A tryptophan on a β-strand, the only one in the binding site, is the landmark of our target, a pyridoxamine 5'-phosphate oxidase family protein from Natrarchaeobius. The site also takes in neighbouring strands, a helix that mixes nonpolar residues with aspartates, and a long loop.

Target sequence: MSNTVASVSGVDMPEDEIDSFLEKTGIGTLSFGTEDGGYAVPMSFGFDRDNQRCLFQFVSDDDSTKEAHLERSNRVTLTVYEWSEVDDWRSVVLRGSLDELPDDELYDAADTFSDYAVPVSLSIFEKKATELDFSWYTLDVRSKSGRWAKPIETDG

The starting design is a helical minibinder of 92 residues: MRRITREARRRLIDLIFGLSDDEENYEEYIEELREIIQRYLPDELADLFIQFLEEINPQRFGRFTREDARNLISFLIYLIQNNENAYIYSRR

All structures and binding effects here are predicted by computation, and none is measured in the laboratory. At the start, binder helix 4 lies across the target's Trp136 and Phe134, while arginines on helix 1 form salt bridges with the target's Asp108 and Asp111. Helix 3 touches the target's Ala129 and Thr130. Each mutant makes one replacement in the best design so far, which we call the reference, and is compared with it.

We begin on binder helix 1 with phenylalanine 17 to arginine, which is predicted to be highly advantageous. The phenylalanine rests against the target's Leu106, whereas the arginine lies against its Tyr107, and the whole binder shifts. Binder Arg10 trades a salt bridge with target Asp108 for one with Asp115, and binder Ile13 meets target Asp111. A positive side chain plausibly suits this acidic helix, though the benefit may come from the new pose as a whole. This mutant becomes the reference.

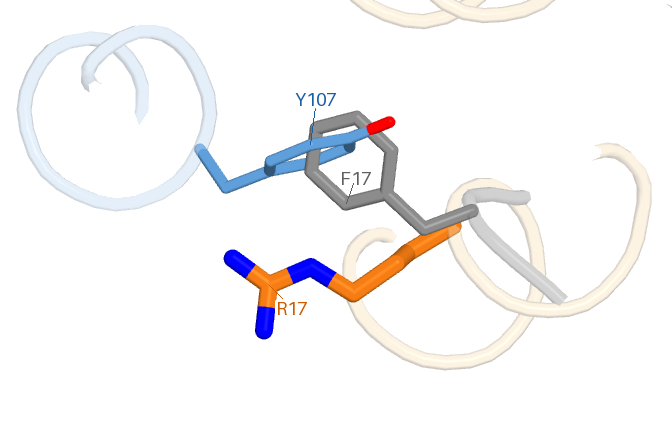
Phenylalanine 17 to arginine beside target Tyr107, with the old binder laid onto the new pose; the old side chain is gray, the new one orange and the target's residues blue. The close-ups each come from a single predicted structure, whose polar contacts are dashed; the text follows the consensus of the predictions, so the two can differ.

On helix 4, phenylalanine 75 to tyrosine is predicted to be advantageous. The ring keeps its contacts with the target's Ala129 and Phe134, and the residue now also touches Lys128 and hydrogen-bonds to the backbone of Lys127. Elsewhere, binder Asn85 gains a hydrogen bond to the backbone of target Pro119. Tyrosine seems to offer a polar tip without sacrificing aromatic packing. Tyr75 joins Arg17 in the reference.

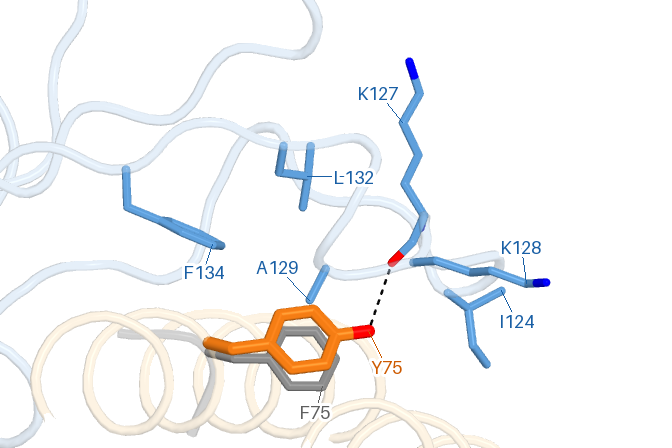
Phenylalanine 75 to tyrosine, with target Lys127, Lys128, Ala129 and Phe134.

Arginine 9 to lysine, on helix 1, is predicted to be damaging. The arginine forms salt bridges with the target's Asp111 and Asp115 and hydrogen-bonds to Ser114 and the Asp111 backbone. Lysine still reaches Ser114 and Asp115 but lets go of Asp111. Since the charge is unchanged, the likely difference is shape: a branched guanidinium group can span partners that a single amino group cannot. Arg9 stays.

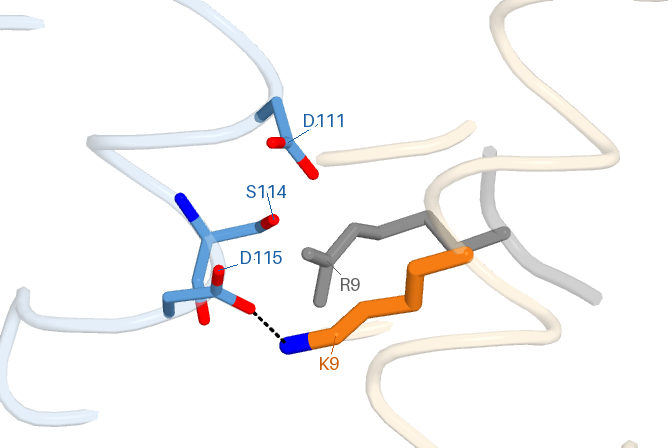
Arginine 9 to lysine, with target Asp111, Ser114 and Asp115.

For glutamine 81 to methionine, on helix 4, the prediction is essentially no change. Both side chains lie against the target's Phe113 and Pro119, and methionine adds Ala117, while binder Tyr75 loses touch with target Lys127 and Lys128. A greasier residue appears to fit this nonpolar patch without a net benefit, so the reference keeps glutamine.

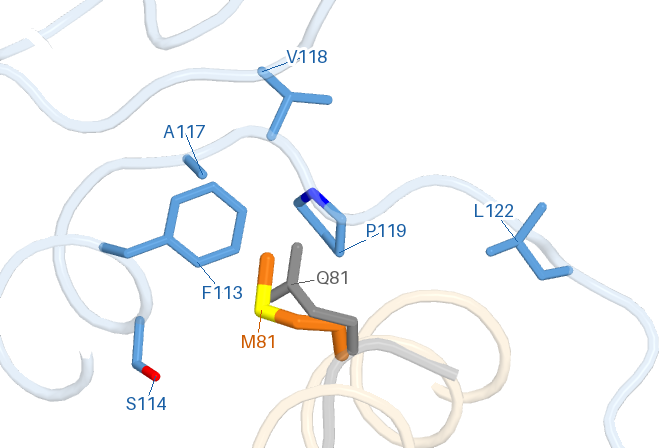
Glutamine 81 to methionine, near target Phe113, Ala117 and Pro119.

Earlier in the same helix, arginine 70 to tryptophan is predicted to be tolerated, with no net gain. Arginine pairs with the target's Asp103 and touches Leu106. Tryptophan gives up the salt bridge but spreads over Asp103, Leu106, Phe134 and Trp136, while binder Tyr78 and Asn82 lose contact with target Leu122. The new packing may simply offset these losses. The replacement is not carried forward.

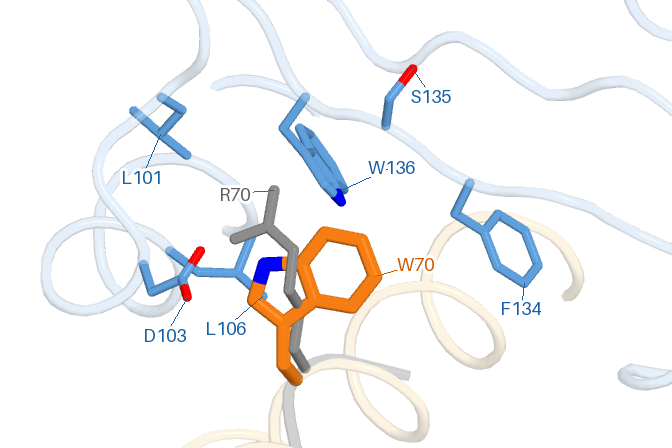
Arginine 70 to tryptophan, among target Asp103, Leu106, Phe134 and Trp136.

Back on helix 1, the prediction for arginine 9 to asparagine is damaging. The short, neutral amide keeps a hydrogen bond to the target's Ser114 but cannot form the salt bridges to Asp111 and Asp115, and the binder settles into a different pose. Taken with the lysine result, this suggests that the position needs arginine's reach and geometry along with its charge. The reference stands.

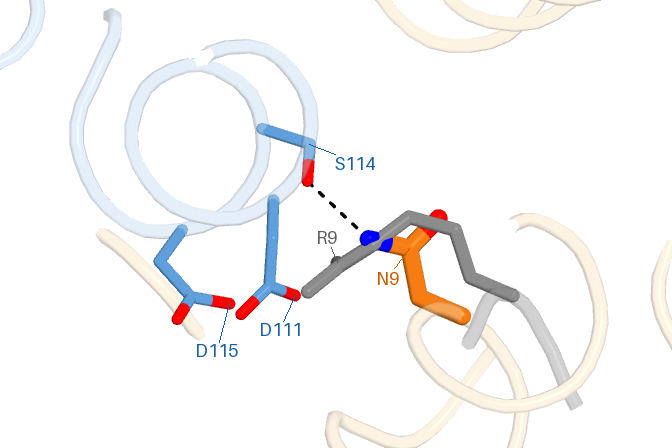
Arginine 9 to asparagine, with target Asp111, Ser114 and Asp115.

Tyrosine 78 to phenylalanine removes a hydroxyl from helix 4 and is predicted to be damaging. Either ring sits among the target's Val59, Leu122, Leu132 and Phe134, so the residue's own contacts do not explain the result. The losses appear elsewhere: binder Tyr75 parts from target Lys127 and Lys128, and binder Gln81 from target Pro119. Perhaps the hydroxyl helps seat the helix against the loop. Tyr78 is retained.

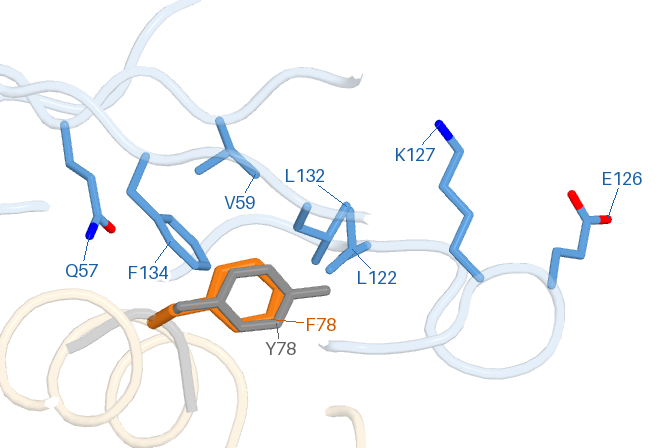
Tyrosine 78 to phenylalanine, among target Val59, Leu122, Leu132 and Phe134.

Near the start of helix 1, arginine 6 to isoleucine has a damaging predicted effect. Arginine lies against the target's Asp115 and forms a salt bridge with it, whereas isoleucine only grazes that residue. Binder Tyr78 and Asn85 also lose packing on the target loop. A short hydrocarbon has little to offer a carboxylate, which probably accounts for the cost, and Arg6 remains.

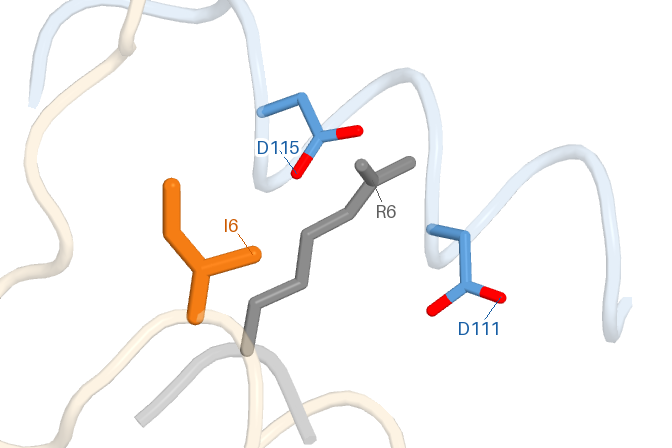
Arginine 6 to isoleucine, beside target Asp111 and Asp115.

Tyrosine 75 to lysine, on helix 4, is predicted to be damaging. Lysine still touches the target's Phe134 and finds a hydrogen bond to the backbone of Leu132, but it abandons the tyrosine's contacts with Lys127, Lys128 and Ala129. A flexible chain with a new hydrogen bond is apparently a poor substitute for a broad ring. The reference is unchanged.

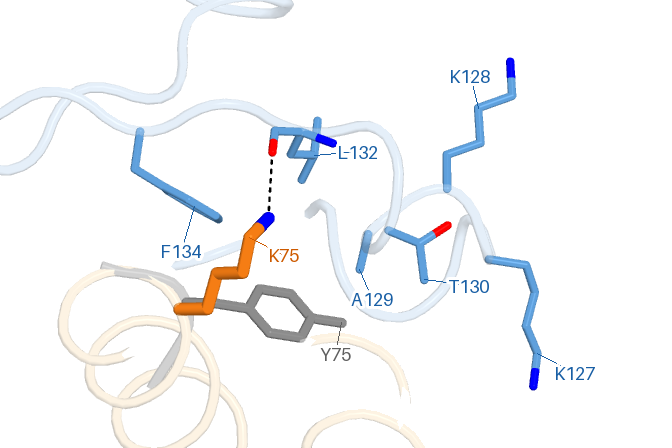
Tyrosine 75 to lysine, with target Lys127, Ala129, Leu132 and Phe134.

At the same position, tyrosine 75 to glutamate comes out as severely damaging in the prediction. Of the tyrosine's partners only target Phe134 remains, and binder Phe52, Ile77 and Tyr78 lose contacts with target Ala129, Ala110 and Leu122, respectively. A carboxylate may be costly to strip of water beside a nonpolar surface. Both charged residues fall short here, consistent with a preference for an aromatic ring, and tyrosine stays.

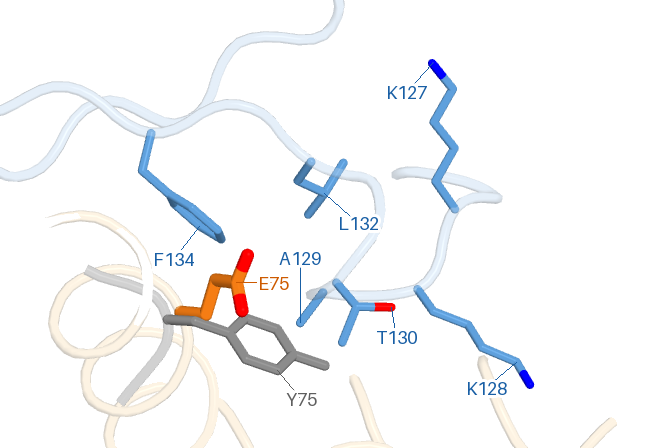
Tyrosine 75 to glutamate, with target Lys127, Lys128, Ala129 and Phe134.

In the middle of helix 4, isoleucine 77 to valine is predicted to be tolerated, leaving the design about level. Valine is one carbon smaller yet still meets the target's Ala110, Phe113 and Trp136, which probably explains the small effect. Binder Tyr75 loses its hydrogen bond to target Lys127 without a net penalty, a warning against crediting that bond alone for tyrosine's advantage. The reference keeps isoleucine.

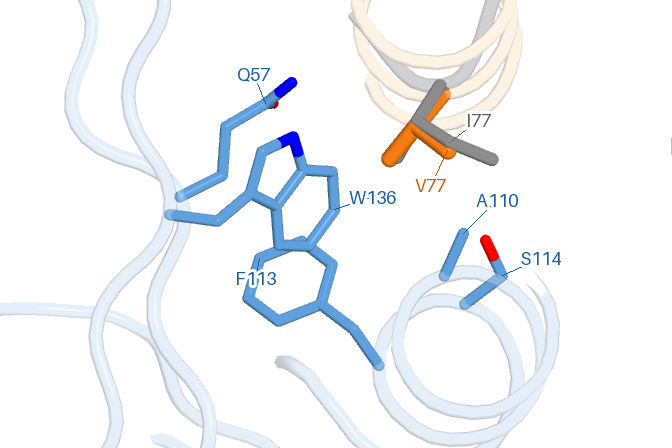
Isoleucine 77 to valine, against target Ala110, Phe113 and Trp136.

Further along helix 4, asparagine 82 to lysine is predicted to be advantageous. The side chain's contact moves from the target's Leu122 to Ile124, and binder Tyr78 also leaves Leu122. Lysine's long hydrocarbon stem may suit the nonpolar Ile124. Its charge could also help against an acidic target, but no salt bridge appears, so that remains conjecture. Lys82 enters the reference alongside Arg17 and Tyr75.

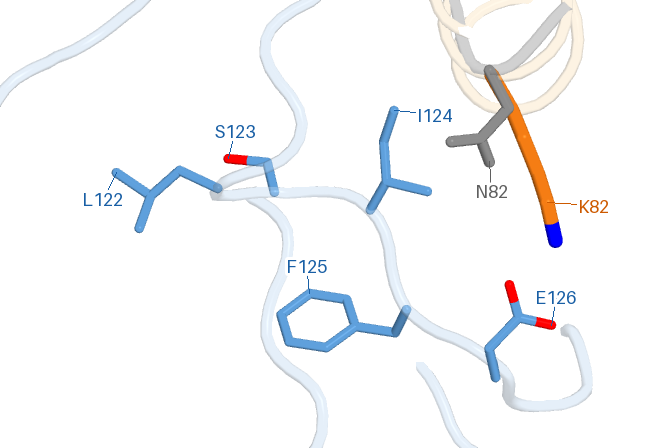
Asparagine 82 to lysine, beside the target loop from Leu122 to Glu126.

Tyrosine 89 to arginine, toward the end of helix 4, is predicted to be neutral. Neither side chain makes a lasting contact with the target. Added positive charge thus seems to bring little where it has no partner, and the replacement is set aside.

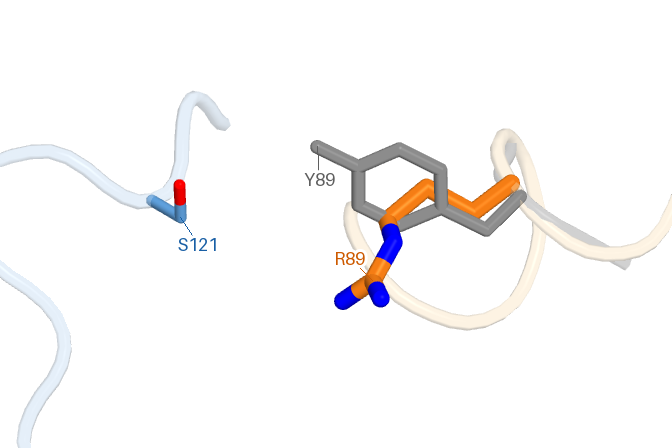
Tyrosine 89 to arginine, with target Ser121.

Glutamine 81 to methionine returns, now next to Lys82, and is predicted to be tolerated without improving the design. As before, methionine adds the target's Ala117 to the existing contacts with Phe113 and Pro119. This time nothing is lost elsewhere, which suggests that the extra contact is itself worth little. Gln81 stays.

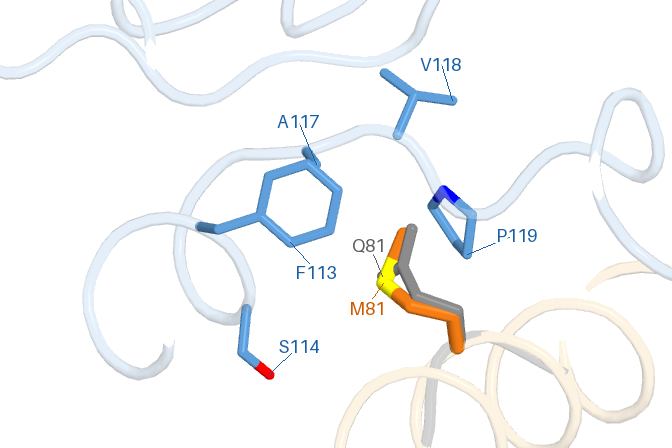
Glutamine 81 to methionine, with target Phe113, Ala117, Val118 and Pro119.

Isoleucine 77 to valine is also repeated in the Lys82 reference, and the predicted effect is neutral. Valine gives up a contact with the target's Ser114 but holds on to Ala110, Phe113 and Trp136. Those nonpolar partners appear to be served about equally well by either branched side chain. Ile77 is kept.

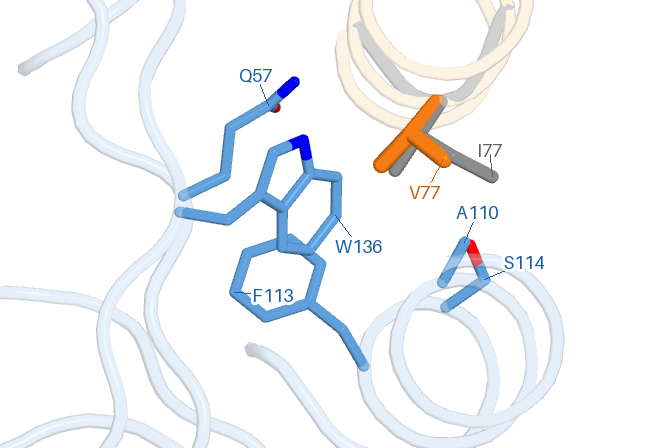
Isoleucine 77 to valine, with target Ala110, Phe113, Ser114 and Trp136.

Glutamate 84 to serine, on helix 4, is predicted to be strongly damaging. Both residues touch the target's Pro119, but with serine the neighbouring binder Asn85 loses its hydrogen bond to the Pro119 backbone. Serine is a poorer helix former than glutamate and might loosen this stretch, although the contacts hardly explain so large an effect. The reference retains Glu84.

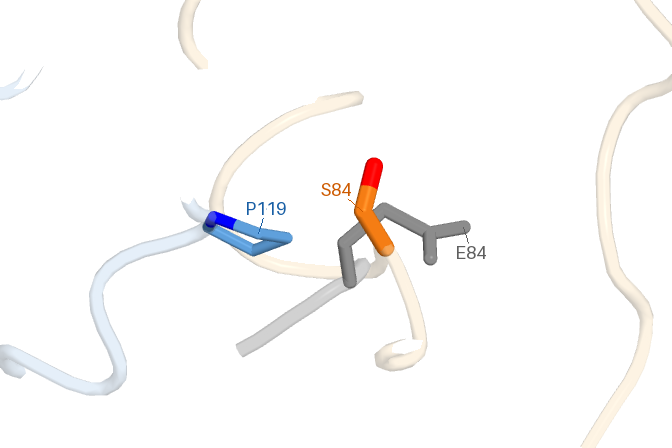
Glutamate 84 to serine, beside target Pro119.

With alanine 69 to glycine, early in helix 4, the prediction shows no real change. Either residue only brushes the target's Tyr107, so the methyl group probably contributes little to the interface. Binder Arg17 gains a salt bridge with target Asp108, but no overall advantage follows, and alanine stays.

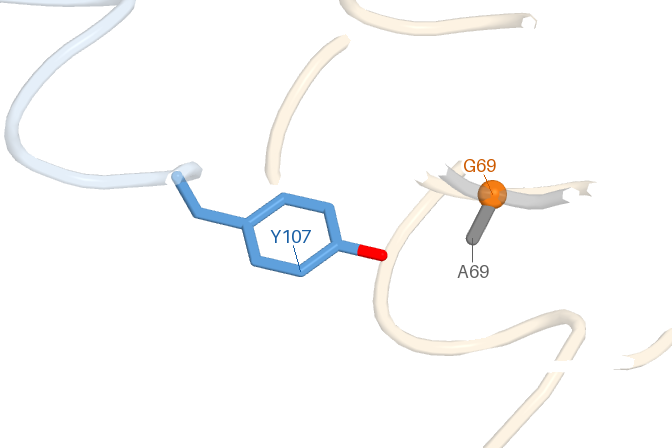
Alanine 69 to glycine, near target Tyr107.

On helix 1, arginine 17 to tyrosine is predicted to be severely damaging. Tyrosine still lies against the target's Tyr107, but the binder shifts. Binder Arg10 loses its salt bridge with target Asp115 and binder Ile13 leaves target Asp111, undoing contacts that arrived with Arg17. Both aromatic residues tried here fare far worse than arginine, suggesting that its value lies in how helix 1 is positioned more than in touching Tyr107. Arg17 stays.

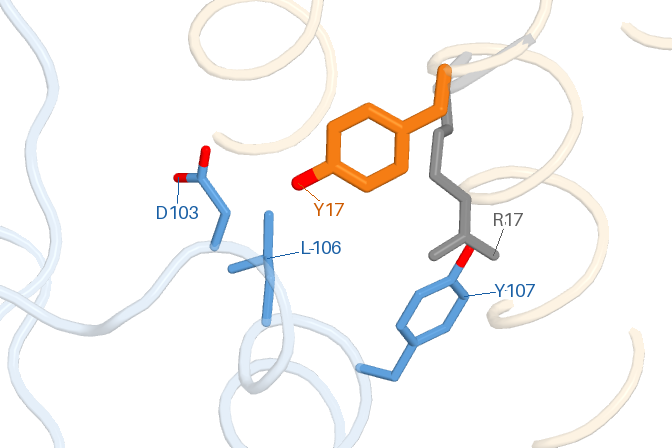
Arginine 17 to tyrosine, with target Asp103, Leu106 and Tyr107 and the old binder laid onto the new pose.

The best design overall carries phenylalanine 17 to arginine, phenylalanine 75 to tyrosine and asparagine 82 to lysine. It is predicted to be far better than the starting design, and its interface is modelled with confidence.

Its sequence is: MRRITREARRRLIDLIRGLSDDEENYEEYIEELREIIQRYLPDELADLFIQFLEEINPQRFGRFTREDARNLISYLIYLIQKNENAYIYSRR

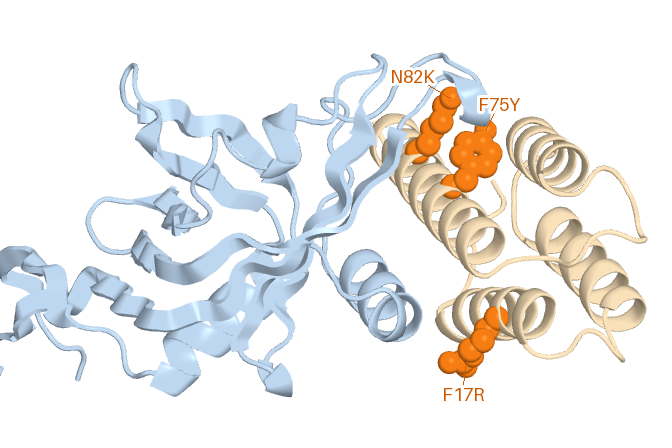
The final complex, with the target in pale blue, the binder in pale orange and the side chains that differ from the start as orange spheres.

Against the target's acidic helix, the predictions favor arginines on binder helix 1. Arg6, Arg9 and Arg10 between them engage the target's Asp111 and Asp115, while Arg17 lies on its Tyr107. Lysine or asparagine at position 9, isoleucine at 6, and phenylalanine or tyrosine at 17 are all disfavored.

Along binder helix 4, the predictions favor tyrosines at 75 and 78, both beside target Phe134, and a branched nonpolar residue at 77, against target Phe113 and Trp136. Binder Ser74, never varied, hydrogen-bonds to that tryptophan. Facing the target loop, they favor lysine at 82 by Ile124, and glutamate at 84 with Asn85 by Pro119. Binder positions 69, 70, 81 and 89 accept the replacements tried but gain nothing from them. The changes to avoid on this helix, as modelled, are a charged residue at 75, loss of either tyrosine's hydroxyl, and serine at 84.